# Fitting a nanobody to Immunity protein 70

How do you grip a patch of protein where much of the available chemistry is backbone? On bacterial Immunity protein 70, the site in question brought together both ends of the chain, the start of a helix, some hydrophobic side chains and an acidic loop. A binder had to cover the greasy parts while finding partners for the polar groups in between.

The target sequence: MAVGITVGPITAEIGTGSFVHAFFSTVSVHCEPNGWGTRYPRLMNHLYQGYLSHSQAAEALEELQDAHAVLDKVSPSKVVWDVEDLSAQPPWGTNISSDITSLGNYFVSSTGRDLFALLKEILQLSIDRQKDATLG

The starting nanobody, 118 residues long: QVQLVEYGGGSVQAGGYLRLSCVASGSISRILVMGWYRQAPGKERELVASIWIGGGAKYADSVKGRFTISRDNAKNTVYLQMNSLKPEDTAVYYCAADVSNNPDGLYWGQGTQVTVSS

Predicted structure:
């Protein structure tokens, strides 16, 4: 059961529900010291919950760019698979490509795309086409 | 660990309807995606519909407009309303769940038979 983001006729496939949750968990733990959605409400409280209005997509893109800059300075070993269970491990454990140098390039979609790049593209599409984004 | 139990399978004539449900029990970890797969004799298991914890749903092209997936997060239950059933919908229907803290992939139900006669 793959999860993706749809804008109009375009769907950006991401991965499993656990993988999607892991991305948002990692963002929240490393970027949001005051808790889930306190710094990135458009990403964490709208997009993660399944729906982001196109009128909010520019704010979500700014949040995403800020999160990317923060995570790009954090070791891949600091990935948070599940914010609600910090003992949770990725299915591959610590066995990752040597090309992964930070949490900024740790996440790769099921279609082989860098996840930050993919999300920036789909949010930009939402802005440009004035079409809402749905996650599901 | 999570156990999934399907309800609502059976036999119906073409053009009829059925409503499946699947109840998850056990571990209280977040159930991120719930969904339905089906497998007809001699065919591979295929995704029918899935629904994200936030309500976003996806459907196989063959069932769009006829089937509706929904979930009740408080009851850890997923439903499949199957309308305008066709003989080609005949299969064993399996509930599946993607739980946030499961390294082994999906949990699966035992399956429920749906038979649509012409």
């Amino acid at each position: 059961m793959a999860v993706g983001i749809t804008v109009g006729p375009i769907t950006a496939e991401i991965g499993t529900g656990s993988f999607v949750h892991a991305f948002f968990s990692t963002v929240s733990v490393h970027c949001e010291p005051n808790g889930w959605g306190t710094r990135y409400p458009r990403l964490m409280n709208h997009l993660y919950q399944g729906y982001l209005s196109h009128s909010q997509a520019a704010e979500a893109l700014e949040e995403l760019q800020d999160a990317h800059a923060v995570l790009d300075k954090v070791s891949p070993s600091k990935v948070v698979w599940d914010v609600e269970d910090l003992s949770a491990q990725p299915p591959w454990g610590t066995n990752i490509s040597s090309d992964i140098t930070s949490l900024g390039n740790y996440f790769v979609s099921s279609t082989g795309r860098d996840l930050f790049a993919l999300l920036k593209e789909i949010l930009q599409l939402s802005i440009d086409r004035q079409k809402d984004a749905t996650l599901g | 660990q999570v156990q999934l139990v399907e309800y609502g399978g059976g036999s119906v004539q073409a053009g009829g309807y059925l409503r499946l449900s699947c109840v998850a029990s056990g571990s209280i970890s977040r159930i991120l995606v719930m969904g339905w797969y089906r497998q007809a004799p001699g065919k591979e298991r295929e995704l029918v519909a899935s629904i994200w914890i936030g309500g976003g749903a996806k459907y196989a092209d063959s069932v769009k407009g006829r089937f509706t997936i929904s979930r009740d997060n408080a009851k850890n239950t997923v439903y499949l309303q199957m309308n305008s059933l066709k003989p080609e919908d005949t299969a064993v229907y399996y509930c599946a769940a993607d739980v946030s803290n499961n390294p082994d992939g999906l949990y699966w139900g035992q399956g429920t038979q749906v038979t649509v006669s012409s």

Every structure and binding effect here was predicted by computation, and none was measured in an experiment. Residues are numbered sequentially along each chain, without an antibody numbering scheme.

Let us get our bearings. In the starting model, the binder's Val33, Tyr37, Ser50 and Leu106 surrounded the target's Met1. Trp52 in CDR2 lay among hydrophobic target residues, Asp98 in CDR3 met the start of the helix, and the binder's Arg30, Ser100 and Asn101 reached the acidic loop. A script chose the edits, and each trial was made on the best design so far, which we will call the baseline.

## Trial 1: Asn101→Asp

With Asn101→Asp in CDR3, predicted affinity fell, and the baseline stood. The asparagine had hydrogen-bonded to the target's Asp85, whereas the aspartate found no steady partner. The binder's Ser100 also lost its hydrogen bond to target Asp82, and new packing elsewhere did not compensate. The likely reason was that a hydrogen-bond donor had become a negative charge beside an already acidic loop.

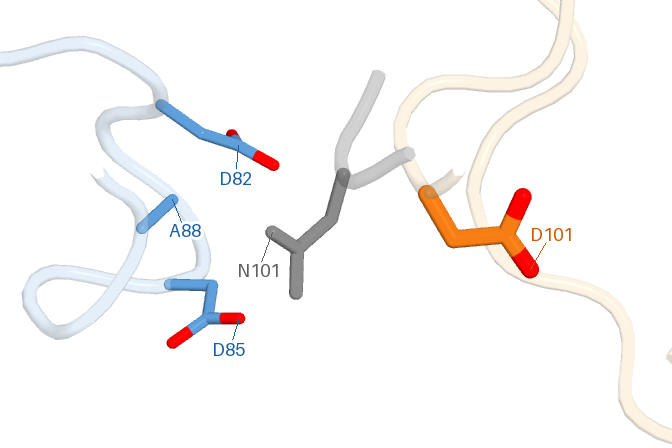
Asn101→Asp, with the old side chain in gray, the new one in orange and the target's Asp82, Asp85 and Ala88 in blue. Only one of the repeated predictions is pictured each time, with dashes for its possible hydrogen bonds; the discussion ignores those that don't recur across predictions.

## Trial 2: Val33→Ile + Val99→Tyr

The design carrying Val33→Ile + Val99→Tyr was predicted to bind far more weakly and was set aside. In CDR1, Ile33 touched the target's Met1 as valine had. In CDR3, Tyr99 made no lasting contact, and the hydrogen bond from that position's backbone to target Ser18 disappeared. The binder's Leu106 also left Met1. Extra bulk may have shifted CDR3, but we cannot tell which edit was responsible.

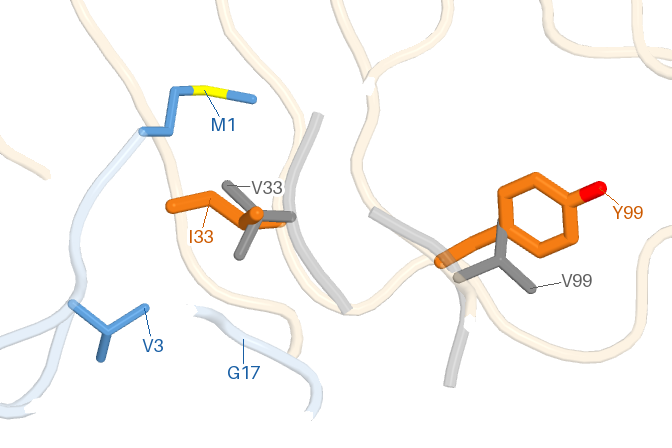
Val33→Ile + Val99→Tyr, shown with the target's Met1, Val3 and Gly17.

## Trial 3: Ala96→Asp

Ala96→Asp, at the base of CDR3, ranked worse and was dropped. Alanine had only grazed the target's Met1. Aspartate rested against it, but the binder's Tyr37 lost its hydrogen bond to the Met1 backbone, and Leu106 lost contact with Met1 too. A carboxylate is costly to remove from water, and it probably made a poor neighbor for the nonpolar methionine side chain.

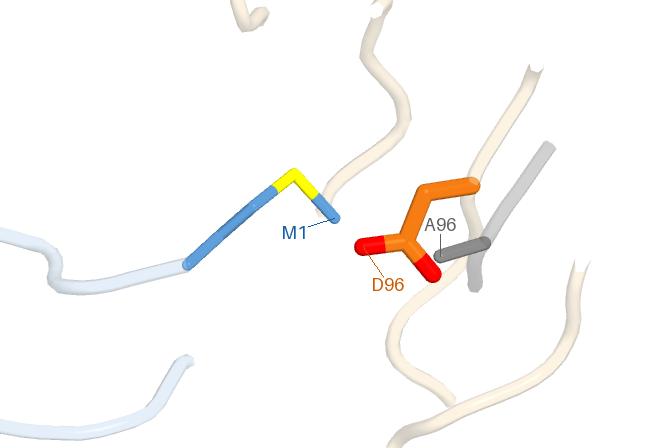
Ala96→Asp beside the target's Met1.

## Trial 4: Lys58→Asn + Asn102→Arg

Predicted affinity rose with Lys58→Asn + Asn102→Arg, and both edits entered the baseline. In CDR2, Lys58 had hydrogen-bonded to the backbone of target Ala2 and leaned on Gly136, the target's last residue. The shorter asparagine hydrogen-bonded directly to the Gly136 backbone. Position 102, in CDR3, had no steady target contact before or after. It is tempting to credit the new bond, but the edits were never separated, so the gain belonged to the pair.

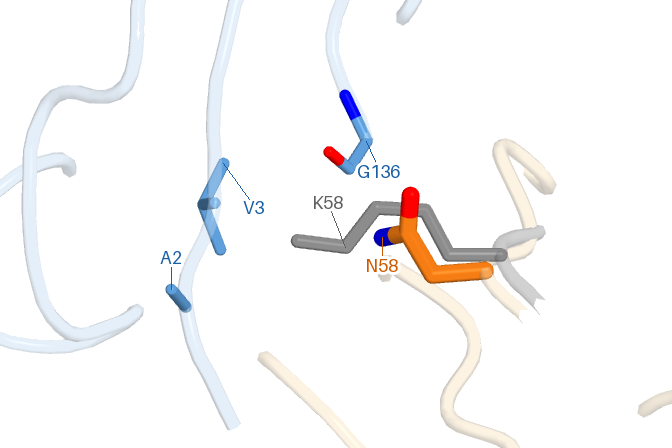
Lys58→Asn with the target's Ala2, Val3 and Gly136.

## Trial 5: Trp52→Asn

Trp52→Asn was expected to hurt badly and was not kept. Consider what this CDR2 tryptophan had been doing: it lay against the target's Val3, Gly17, Val20, Tyr48, Leu135 and Gly136, and it hydrogen-bonded to the Tyr48 backbone. The variant could not be placed reliably on the target, so its contacts were unknown. Presumably a small amide could not replace so broad a hydrophobic surface.

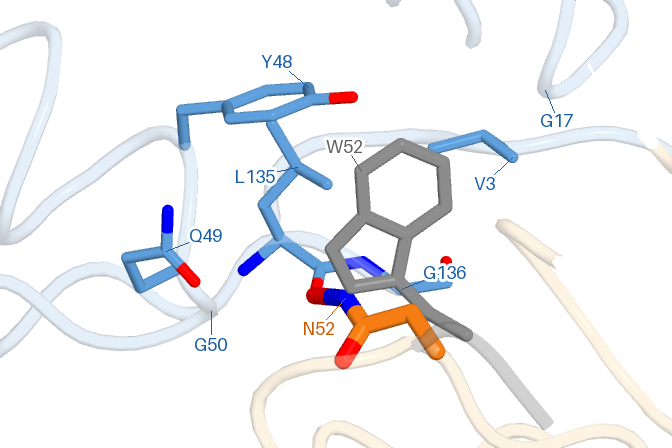
Trp52→Asn among target residues including Val3, Gly17, Tyr48, Leu135 and Gly136.

## Trial 6: Gly35→Val

Gly35→Val in CDR1 sharply decreased predicted affinity, leaving the baseline unchanged. Glycine had scarcely reached the target's Met1, and valine made real contact with it. In exchange, the binder's Tyr37 lost both its packing and its hydrogen bond to Met1, and Ser50 lost contact as well. The space left by glycine appeared to be room that the methionine needed.

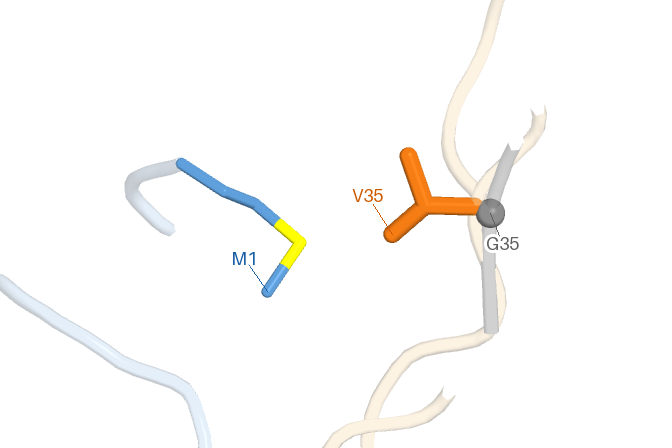
Gly35→Val next to the target's Met1.

## Trial 7: Gly35→Pro

Gly35→Pro ranked far worse, so glycine stayed. Proline also pressed on the target's Met1, and Tyr37 again lost its hold there, this time along with the binder's Leu106. Proline may have strained the local backbone, but the simpler inference, covering valine too, was that a side chain here crowded Met1 away from its other partners.

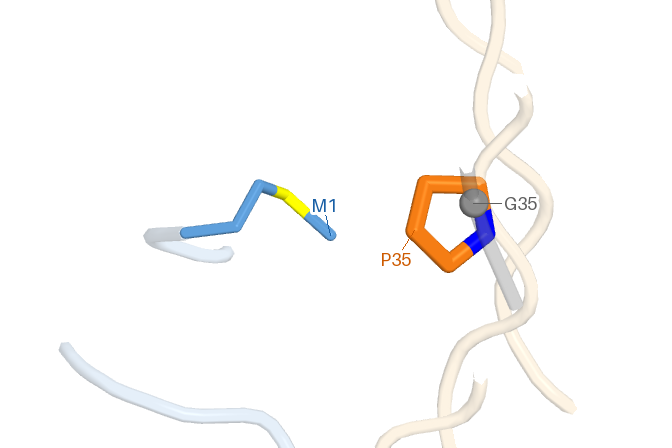
Gly35→Pro, drawn with the target's Met1.

## Trial 8: Gly54→Asn

After Gly54→Asn in CDR2, the nanobody was predicted to bind more weakly, and the edit was discarded. Glycine had just brushed the target's Gln49. Asparagine hydrogen-bonded to it, and the binder's Ile53 gained contact with target Tyr48, so the contacts did not explain the loss. Perhaps the loop preferred a backbone shape that glycine adopts more easily.

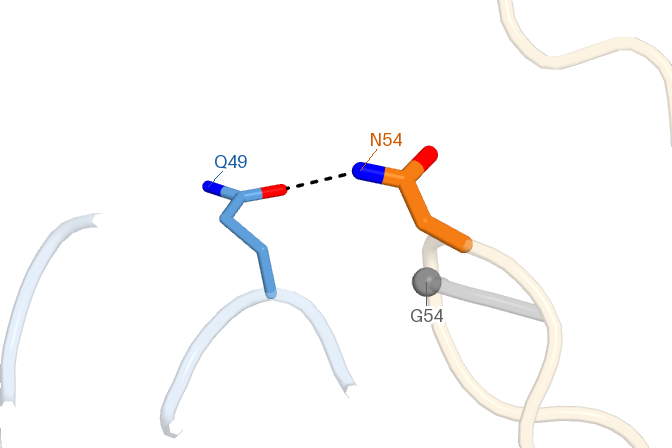
Gly54→Asn alongside the target's Gln49.

## Trial 9: Trp52→Phe

Predicted affinity fell steeply with Trp52→Phe, and the baseline kept its tryptophan. Phenylalanine still touched the target's Val20, Tyr48 and Leu135, but it no longer reached Val3, Gly17 or Gly136. Lacking the indole NH, it also gave up the hydrogen bond to the Tyr48 backbone. Being aromatic was apparently not enough, and ring size, the donor or both seemed to matter.

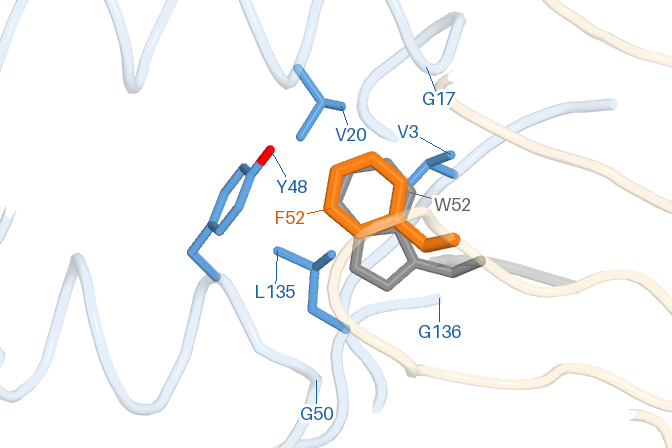
Trp52→Phe with target residues including Val3, Gly17, Val20, Tyr48, Leu135 and Gly136.

## Trial 10: Ile53→Phe

The Ile53→Phe variant was predicted to bind more tightly and became the baseline. Isoleucine at this CDR2 position had made no consistent contact with the target. Phenylalanine settled against the target's Tyr48 and Gln49, while the binder's Asn101 gained packing against target Asp85. The longer, flat side chain probably covered surface that the branched isoleucine could not reliably reach.

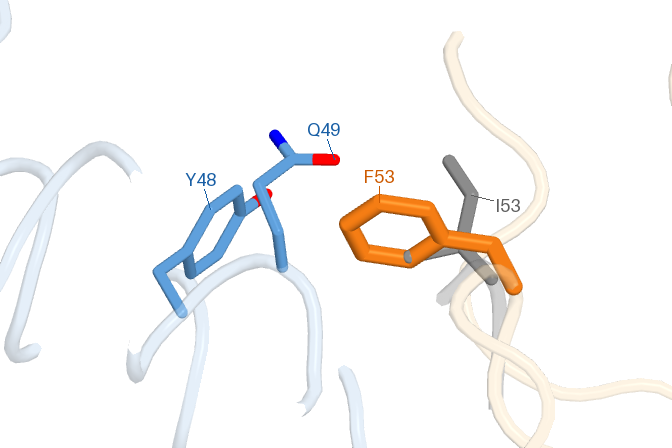
Ile53→Phe beside the target's Tyr48 and Gln49.

## Trial 11: Leu32→Phe

Leu32→Phe in CDR1 left predicted affinity about the same, and leucine was retained. Either side chain lay against the target's Gly17, Ser18 and His21. Elsewhere, the binder's Arg30 gained packing against target Glu84, while Asp98 lost its packing against Gly17 and Ser100 lost its contacts with target His21 and Asp82. The larger ring seemed to rearrange its neighbors for no net benefit.

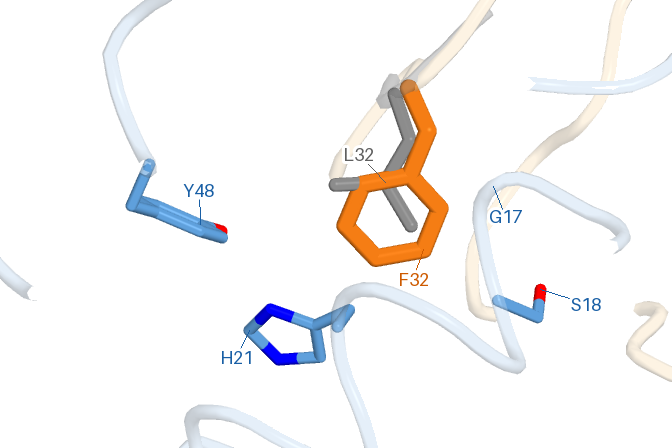
Leu32→Phe with the target's Gly17, Ser18, His21 and Tyr48.

## Trial 12: Asp98→Ser

Asp98→Ser in CDR3 ranked far worse and went no further. Aspartate had touched the target's Gly17 and hydrogen-bonded to the backbone of Gly17 and Ser18, where a helix begins. The first turn of a helix exposes NH groups that suit a carboxylate well. The variant gave no trustworthy bound arrangement, so we can only infer that the shorter, neutral serine failed to cap that turn.

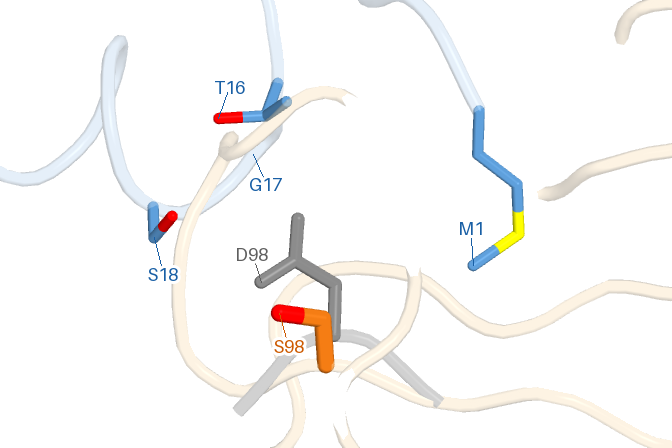
Asp98→Ser, with the variant laid onto the earlier design's pose, near the target's Met1, Thr16, Gly17 and Ser18.

## Trial 13: Gly56→Val

Gly56→Val in CDR2 increased predicted affinity and was carried into the baseline. Glycine had made only glancing contact with the target's Leu135 and Gly136. Valine nestled against both and also reached target Gly50, with no contacts lost elsewhere. Unlike position 35, this spot apparently had vacant space that a compact hydrophobic group could fill without displacing anything.

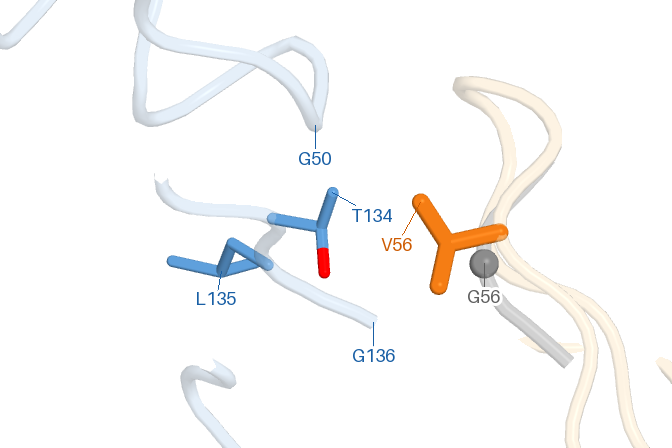
Gly56→Val with the target's Gly50, Thr134, Leu135 and Gly136.

## Trial 14: Trp52→Phe

Tried on a baseline that now held Phe53 and Val56, Trp52→Phe was again expected to hurt, though less severely, and tryptophan stayed. Phenylalanine kept contact with the target's Val3, Tyr48, Leu135 and Gly136, but lost Val20 and the hydrogen bond to the Tyr48 backbone. The backbone of the binder's Asn101 also lost its bond to target Asp82. The new neighbors may have cushioned the smaller ring, but it still lacked a donor.

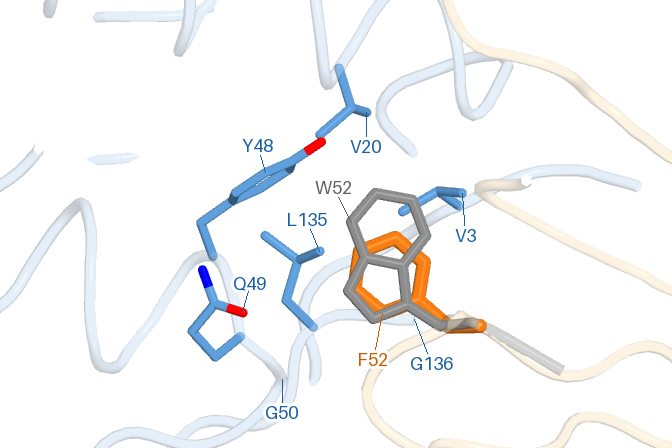
Trp52→Phe among target residues including Val3, Val20, Tyr48, Leu135 and Gly136.

## Trial 15: Gly35→Met

With Gly35→Met, predicted affinity decreased, and the baseline held. The new side chain met the target's Met1, which glycine had hardly touched, but the binder's Tyr37 and Ser50 lost their contacts with it, including the Tyr37 hydrogen bond. Crowding again seemed the likely cause. The penalty was milder than with valine or proline, perhaps because methionine is flexible, although the baseline also differed.

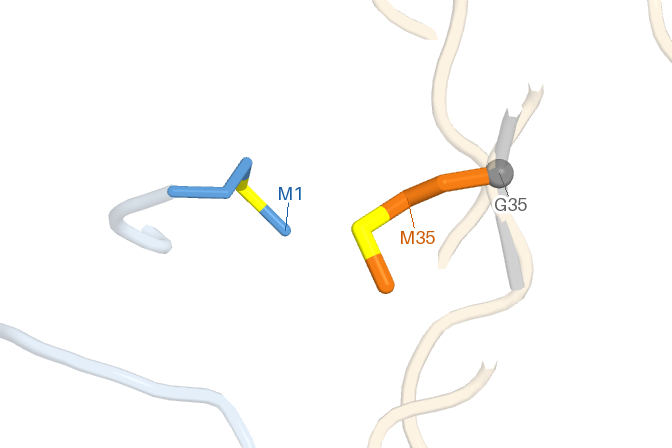
Gly35→Met on the binder beside Met1 of the target.

## What this target wants from a binder

The best design was the one from trial 13, carrying Ile53→Phe + Gly56→Val + Lys58→Asn + Asn102→Arg. It ranked far better than the start, and its interface was predicted with confidence.

Its sequence: QVQLVEYGGGSVQAGGYLRLSCVASGSISRILVMGWYRQAPGKERELVASIWFGGVANYADSVKGRFTISRDNAKNTVYLQMNSLKPEDTAVYYCAADVSNRPDGLYWGQGTQVTVSS

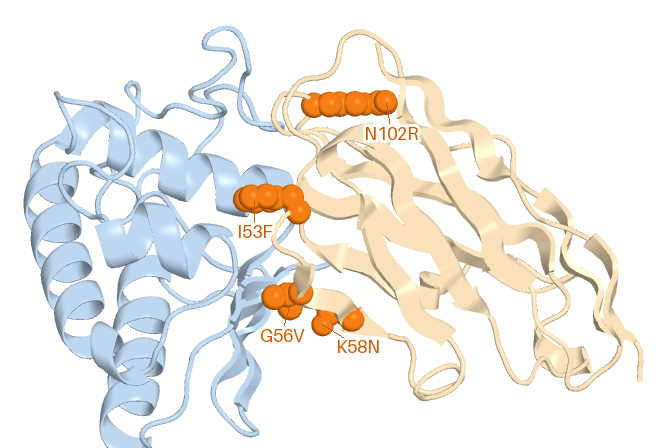
The whole final complex, with the target in pale blue, the binder in pale orange and the side chains that differ from the start as orange spheres.

So what should you take away? Above all, the predictions favored keeping tryptophan at binder position 52, for broad hydrophobic contact and a bond to the target's Tyr48 backbone, and aspartate at 98, to meet the start of the helix. Around the tryptophan, they favored an aromatic ring at 53 and a compact hydrophobic side chain at 56. Asn58, which bonded to the target's last residue, was favored together with Arg102.

Near the target's Met1, the predictions favored leaving room, with glycine at binder position 35 and alanine at 96, so that the framework residue Tyr37 kept its hold. Facing the acidic loop, they preferred a neutral donor at 101 to another negative charge. Position 32 accepted leucine or phenylalanine, glycine outranked asparagine at 54, and enlarging 33 and 99 together was strongly disfavored. On the whole, the predictions favored adding hydrophobic surface where space was free, and avoiding new contacts that displaced existing hydrogen bonds to the target's backbone.